Side-chain changes in a minibinder against UPF0250 protein RED65_08084

The target was UPF0250 protein RED65_08084 from Bermanella: MAKKADPAKIEFPCPDYPVKILGEGGDDYQQIVTEIVEIHAPGFDAERIKINHSSKGRFTSLTLFITAQSPEQLKQLHEDLMKHERIKMVL

The starting design was a 63-residue minibinder: QKLSLSERKREIEDEMSDFFELFIGEVIETFKSNFFSEFMLEMIREQMRRFFEMYEEKLEALQ

Predicted starting complex, target first:
């Protein structure tokens, strides 16, 4: 049965928007990511960072919760994150 | 210690499989979230494209 479901529209500003940053882990990975995110979304909740590691430990995913101000802010944040060679994908 | 071509291909496939598992887990979390949206869908679509390109590039670099 095919469901006709449109994705929900996000209203801006959008609190607790989950940005997911997947890349090559290491002791400094969280610092690298949080420095970039702070530029675009100052004051994000650093106490509320989720961390997932790949099964073999090669990769790490961080989920940071920001107040997203606009689709343009999100696009710029994604573009800046993707510039760093340690960061492989941003959702 | 030089790996054979088959062994190097297997290493790349293992690496990409490890990454893909992590990526799929995060996509599932996105679908479960209150923030599932057209923006998130387009981003997922783009990241899938980049994933397959990354895999292809690593295999081509073995030549």
């Amino acid at each position: 049965m095919a469901k006709k479901a449109d994705p929900a529209k996000i209203e801006f500003p959008c609190p607790d928007y989950p940005v997911k940053i997947l890349g090559e882990g290491g002791d400094d990975y969280q610092q690298i990511v949080t420095e970039i995110v702070e530029i675009h979304a100052p004051g994000f909740d650093a106490e509320r960072i989720k961390i997932n590691h790949s099964s073999k430990g090669r990769f790490t995913s961080l989920t940071l919760f920001i107040t997203a101000q606009s689709p343009e802010q999100l696009k710029q944040l994604h573009e800046d994150l993707m510039k760093h060679e340690r960061i492989k994908m941003v959702l | 210690q030089k790996l054979s071509l088959s062994e190097r291909k297997r290493e790349i496939e293992d690496e990409m499989s490890d990454f893909f598992e992590l990526f799929i887990g995060e996509v599932i979390e996105t679908f479960k979230s209150n923030f599932f949206s057209e923006f998130m869908l387009e981003m997922i679509r783009e990241q899938m494209r980049r994933f397959f390109e990354m895999y292809e590039e690593k295999l081509e670099a073995l030549q």

All structures and binding effects described here were computed, and none was measured.

Round 1 put tyrosine in place of Glu26 and tryptophan in place of Thr30, both in the binder's first helix. Glu26 had formed a salt bridge with target Lys20 and hydrogen bonds with target Asn52 and Ser61, while Thr30 only grazed that lysine. Predicted affinity fell, and the starting design remained the template for further changes. Tyr26 lay against target Lys20 and Leu91 without those polar bonds, and Trp30 found no lasting partner. Loss of the carboxylate's network was the likeliest cause, although the changes were not separated.

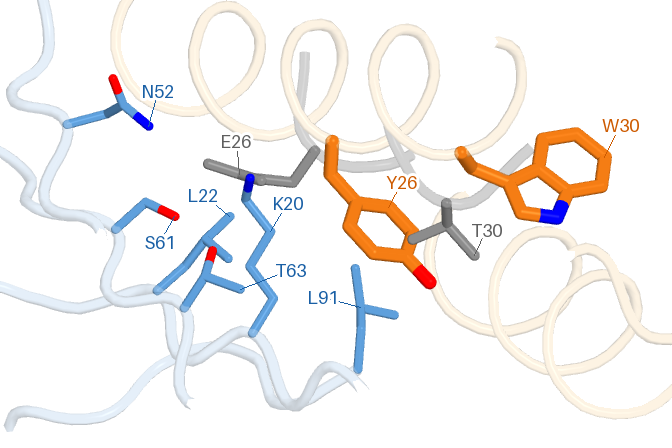
Tyrosine in place of Glu26 and tryptophan in place of Thr30 near target Lys20, Asn52 and Ser61, with old side chains gray, new ones orange and target residues blue. Only one of the repeated predictions is pictured each time, with dashes for its possible hydrogen bonds; the text counts only contacts that most of the models share.

Round 2 tried serine in place of Phe36 in the binder's loop and methionine in place of Phe51 in its second helix. Phe36 had rested on target Pro7 and shared a backbone hydrogen bond with target Ala8, and Phe51 had touched target Met89. The predicted effect was neutral, so the template was kept. Ser36 lost the loop contacts, suggesting they were dispensable here, while the similarly hydrophobic Met51 still reached target Met89.

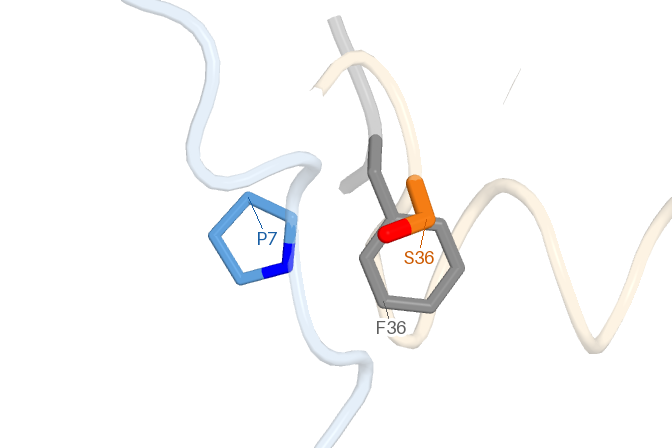
Serine in place of Phe36, beside target Pro7.

Round 3 introduced methionine in place of binder Leu22 and tyrosine in place of Gln47. The leucine had sat among target Leu22, Asn52, Ser54, Phe59, Thr60 and Ser61, and the glutamine against target Met89. Predicted affinity hardly moved, and neither change was retained. Met22 covered the same patch except Asn52, and Tyr47 extended to target Met82 and Val90, apparently without net benefit.

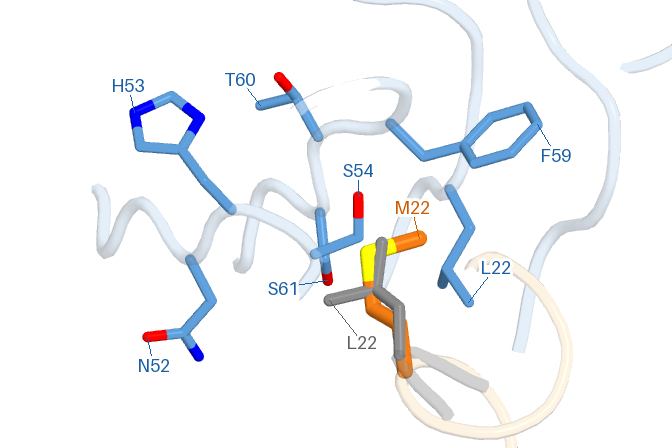
Methionine in place of binder Leu22, among target Leu22, Asn52, Phe59 and Ser61.

Round 4 reversed two charges, with lysine in place of both Glu15 and Glu38. Glu15 had leaned on target Arg58 and Phe59, and Glu38 on target Pro7. The calculation showed no preference, and the template stood. Lys15 kept only the arginine contact, and Lys38 merely brushed target Pro7 and Ala8. Neither glutamate had formed a salt bridge in this template, which may explain the tolerance.

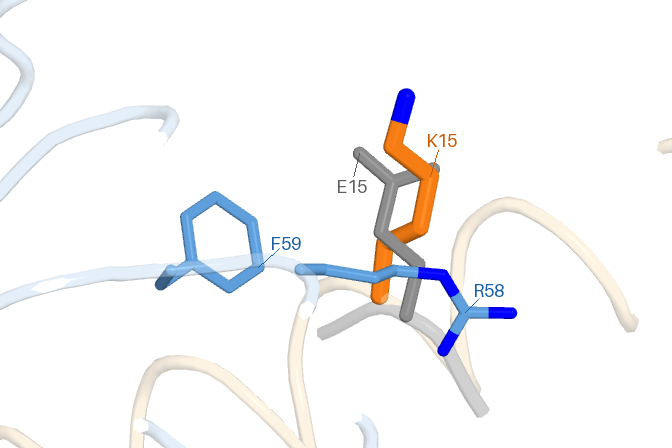
Lysine in place of Glu15, near target Arg58 and Phe59.

Round 5 used leucine in place of Glu21, which had hydrogen-bonded to target Ser55, and alanine in place of Ile44, which had scarcely reached target Leu91. The modelled interface was about as good as before, and the pair was dropped. Leu21 made no stable contact and Ala44 stayed marginal. Binder Asp18 gained a hydrogen bond to target Ser55, possibly compensating.

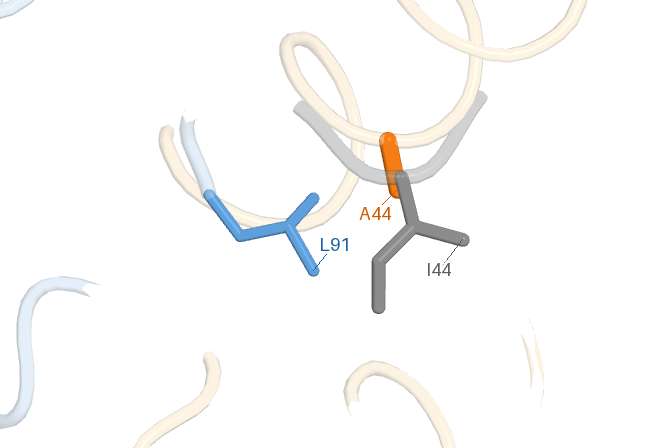
Alanine in place of Ile44, near target Leu91.

Round 6 tested threonine in place of Gln47, the second-helix residue lying against target Met89. Predicted affinity was essentially unchanged, as was the template. Thr47 kept that contact and binder Met54 came to touch target Lys88, so the position did not appear to need glutamine's length or amide.

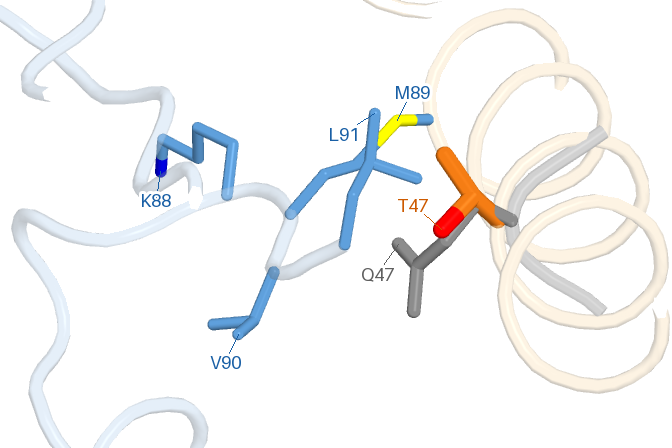
Threonine in place of Gln47, alongside target Lys88 through Leu91.

Round 7 placed valine in place of Phe36 and glutamine in place of Arg50. Phe36 had engaged target Pro7 and Ala8, whereas Arg50 had only skimmed target Met82. The predicted effect was negligible, and neither was adopted. Val36 had just a glancing contact with target Lys9, and Gln50 remained peripheral. As in round 2, the loop seemed able to do without this aromatic ring.

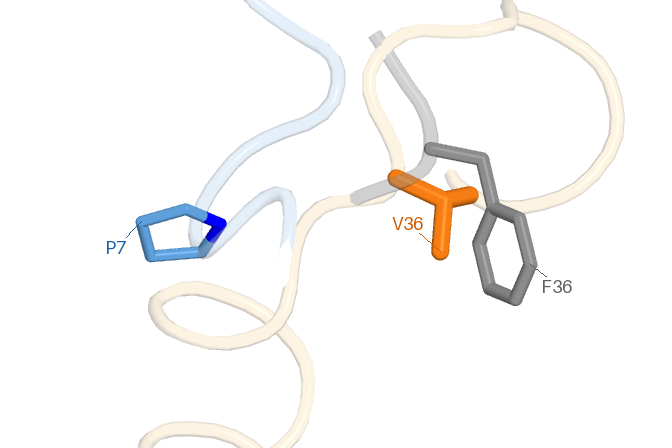
Valine in place of Phe36, beside target Pro7.

Round 8 combined glutamate in place of Asp18, in the first helix, with serine in place of Gln47. Asp18 had hydrogen-bonded to target Ser54 and the backbone of target Ser55 and Lys56, and Gln47 had touched target Met89. The modelled interface improved, and this variant became the template.

Glu18 kept the bond to target Ser54, bonded to the backbone of target Lys56, Gly57 and Arg58, and formed a salt bridge with that arginine. Ser47 added a hydrogen bond to the backbone of target Val90, while binder Arg50 and Met54 settled against target Met82 and Lys88, respectively. An extra methylene plausibly positioned the carboxylate better in the target's basic loop, but either change could have supplied the gain.

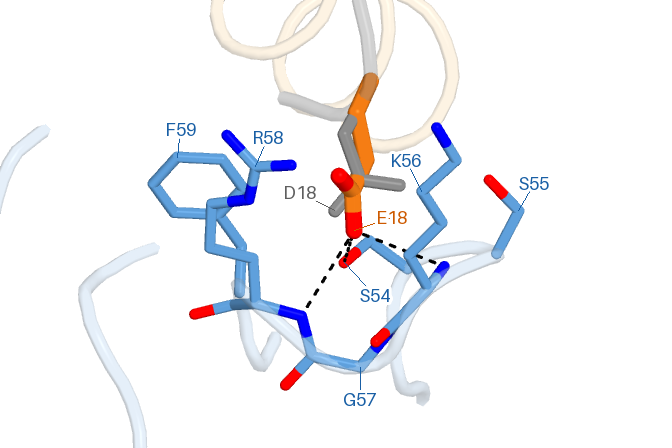
Glutamate in place of Asp18, against target Ser54 through Phe59.

Round 9 put leucine in place of Phe19, a first-helix residue that had contacted target Leu22, Phe59, Lys88 and Met89. Predicted affinity rose, and the change was carried forward. Leu19 retained all those partners except target Leu22, and binder Glu15 lost a salt bridge to target Arg58. The contacts did not explain the gain, though a smaller hydrophobic side chain may have fitted more comfortably.

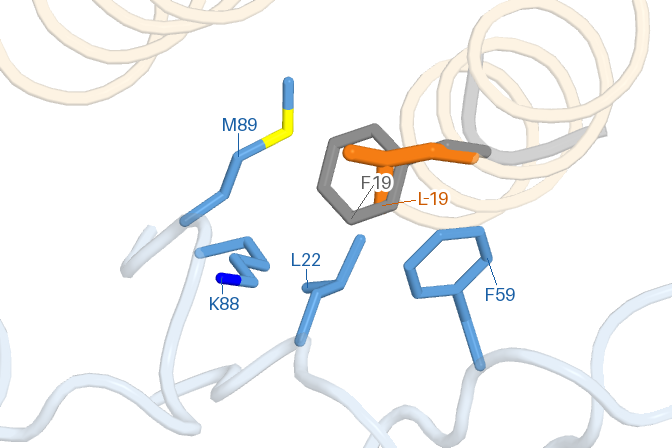
Leucine in place of Phe19, among target Leu22, Phe59, Lys88 and Met89.

Round 10 tried serine in place of Glu18 and methionine in place of Ser47. Glu18 had held the target loop from Ser54 to Arg58, and Ser47 had engaged target Met89 and Val90. The calculation favored neither version, leaving the template intact. Ser18 touched only target Phe59, whereas Met47 spread across target Met82, Met89, Val90 and Leu91. Added nonpolar contact may have offset the lost polar bonds.

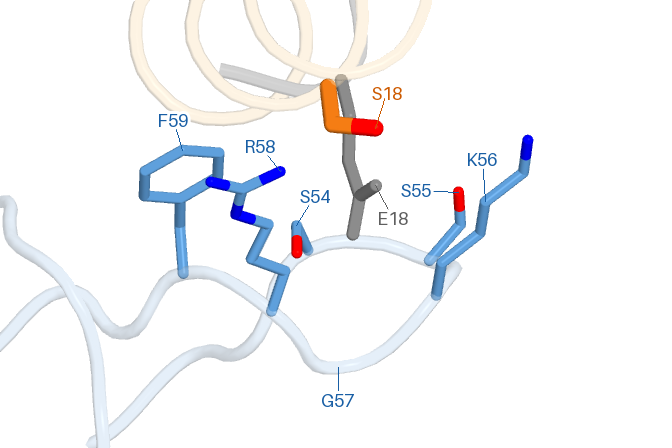
Serine in place of Glu18, against target Ser54 through Phe59.

Round 11 paired glycine in place of the loop-binding Glu18 with serine in place of Phe23, which had covered target Met89 and Leu91 from the first helix. Predicted affinity stayed about level, and the variant was set aside. Gly18 hardly reached the target, and Ser23 kept only Met89. Binder Glu15 regained its salt bridge with target Arg58 and binder Phe39 picked up target Phe12 and Pro71, perhaps cushioning the losses.

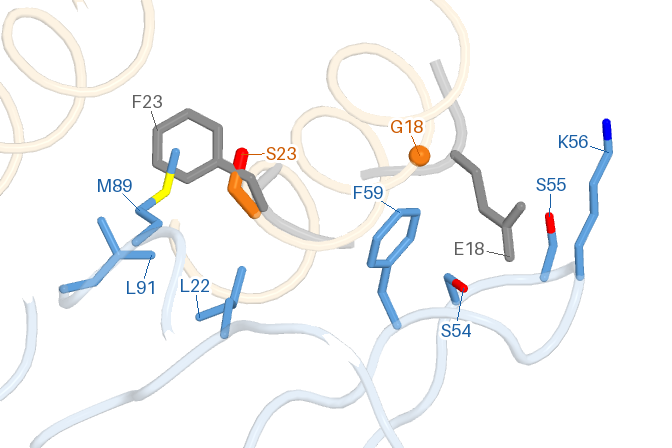
Glycine in place of Glu18 and serine in place of Phe23, with target Ser54, Phe59, Met89 and Leu91.

Round 12 introduced threonine in place of Ser37, a loop residue touching target Ile10, and tyrosine in place of Met48, a second-helix residue with no persistent target contact. The predicted effect was positive, and both entered the template. Thr37 still touched target Ile10 and Tyr48 still had no partner, so the contacts offered no explanation. A branched threonine might have steadied the loop, or tyrosine the binder's own fold.

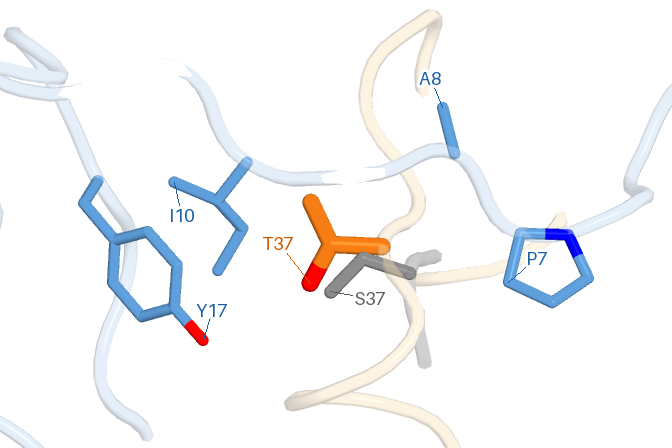
Threonine in place of Ser37, near target Pro7, Ala8, Ile10 and Tyr17.

Round 13 used leucine in place of Phe51 and arginine in place of Met54, second-helix positions that had rested on target Met89 and Lys88, respectively. The modelled interface deteriorated sharply, and the pair was discarded. Leu51 kept its partner, but Arg54 brought a positive charge close to target Lys88, and binder Glu18 lost its packing against target Arg58. Repulsion was the likelier cause, since position 51 had tolerated methionine, although leucine could have contributed.

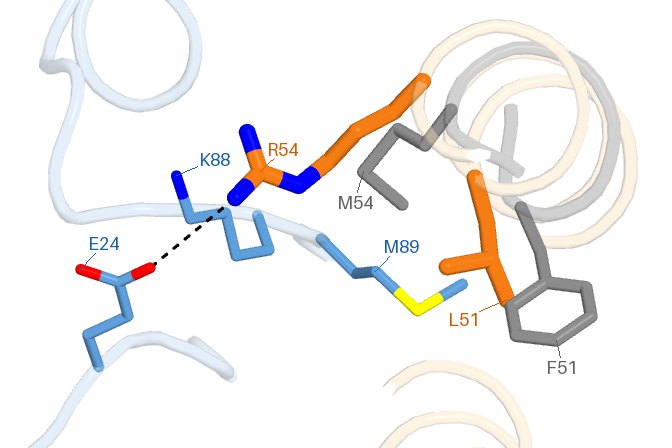
Leucine in place of Phe51 and arginine in place of Met54, with target Glu24, Lys88 and Met89.

Round 14 tested arginine in place of Thr37, the loop residue against target Ile10. The change was disfavored by the calculation, so threonine stayed. Arg37 reached target Ala8 as well as Ile10, but the backbone hydrogen bond between binder Phe36 and target Ala8 disappeared. Because that bond had been expendable in rounds 2 and 7, a broader misfit of the long, charged side chain seemed more plausible than its loss alone.

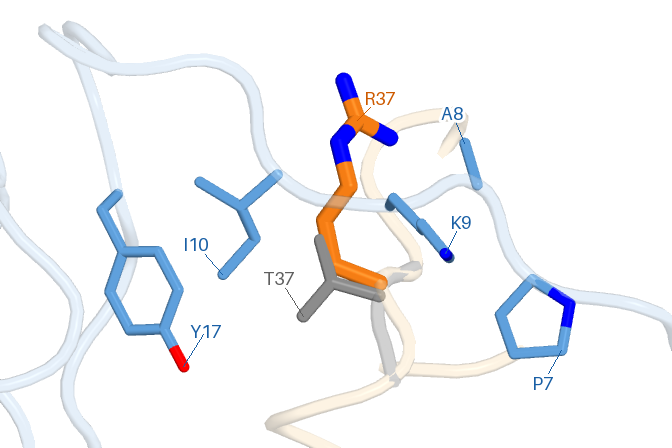
Arginine in place of Thr37, near target Pro7 through Ile10 and Tyr17.

Round 15 put methionine in place of Phe31, which had no regular target contact, and tyrosine in place of Met40, which had nestled against target Tyr17 and Pro18 from the second helix. The predicted effect was negative, and the template was retained. Met31 remained unengaged, Tyr40 exchanged both partners for target Leu91, and binder Phe36 left target Pro7. The rigid ring probably suited this site less well than flexible methionine, though removing Phe31 may also have affected the fold.

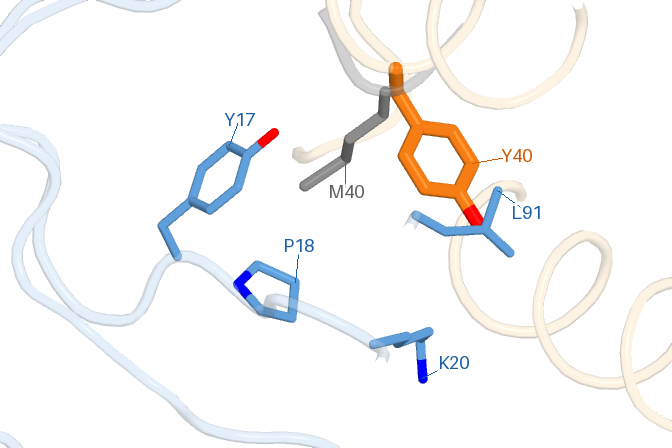
Tyrosine in place of Met40, among target Tyr17, Pro18, Lys20 and Leu91.

Round 16 combined serine in place of Phe23 with glutamate in place of Leu41 in the second helix. Phe23 had lain over target Met89 and Leu91, while Leu41 had only brushed target Pro7. Predicted affinity fell steeply, and neither change was kept. The binder could no longer be placed reliably on the target, so new contacts could not be assigned. Since Ser23 had been tolerated in round 11, the charge at position 41, alone or together with the lost ring, may have disrupted hydrophobic packing.

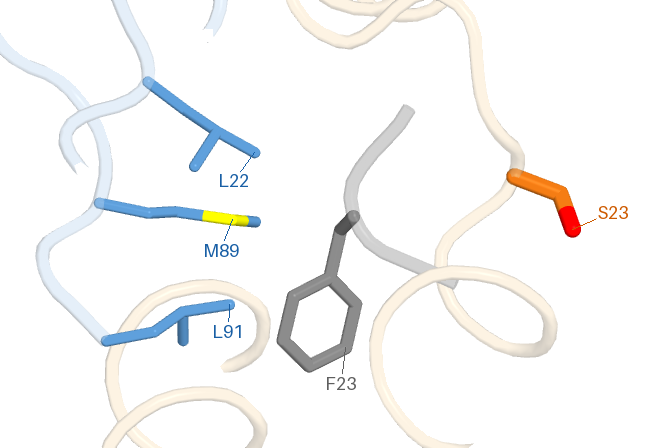
Serine in place of Phe23, overlaid on the earlier design's pose, with target Leu22, Met89 and Leu91.

Round 17 tried isoleucine in place of Met43 and methionine in place of Ile44, neighbors in the second helix. Met43 had spanned target His78 and Leu91, and Ile44 had just reached the latter. The modelled interface deteriorated, and the template stood. Ile43 kept only target Leu91, Met44 stayed marginal, and binder Phe36, Phe39 and Ser47 lost contacts with target Ala8, Lys75 and Met89, respectively. The shorter, branched isoleucine may have unsettled the helix's seating, though its effect was not isolated.

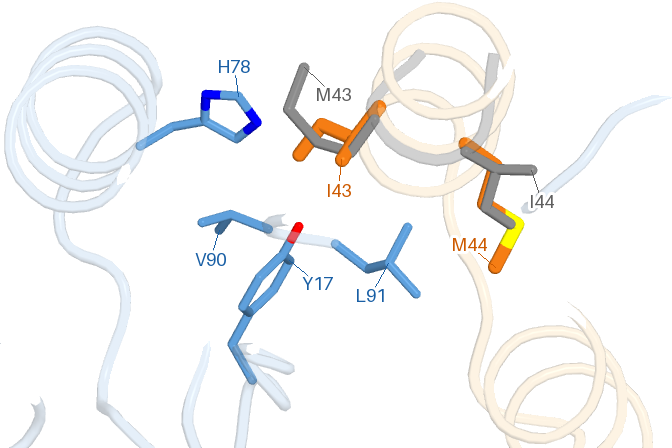
Isoleucine in place of Met43 and methionine in place of Ile44, with target Tyr17, His78, Val90 and Leu91.

The best design was the template from round 12, carrying Glu18, Leu19, Thr37, Ser47 and Tyr48. It was strongly favored over the start by the calculation, and its interface was predicted with confidence. Its sequence was: QKLSLSERKREIEDEMSELFELFIGEVIETFKSNFFTEFMLEMIRESYRRFFEMYEEKLEALQ

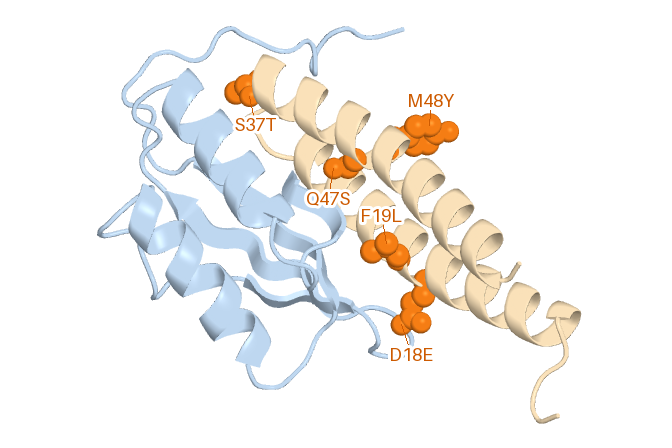
The whole final complex, with the target pale blue, the binder pale orange and side chains that differ from the start as orange spheres.

Overall, the predictions favored a hydrophobic binder face bordered by acidic side chains. In the first helix, binder Leu19, Leu22 and Phe23 together covered target Leu22, Phe59, Met89 and Leu91, and leucine over phenylalanine at position 19 was the only gain traced to a single change. Binder Glu26 paired with target Lys20, Asn52 and Ser61, Glu29 with target Lys50, and Glu18 with the target loop around Arg58, although Glu18 was replaceable alongside other changes.

In the binder's loop and second helix, the predictions favored threonine over arginine at position 37 and flexible, nonpolar methionines at positions 40, 43 and 54, facing target Tyr17, His78 and Lys88. Binder Phe35 and Phe39, never varied, added aromatic contacts around target Tyr17 and Leu74, while positions 36 and 47 accepted varied side chains. The changes to avoid, each inferred from a paired test, were an aromatic replacement for Glu26, a positive charge facing target Lys88, a ring at position 40, a branched residue at position 43, and an acid at position 41 combined with loss of Phe23.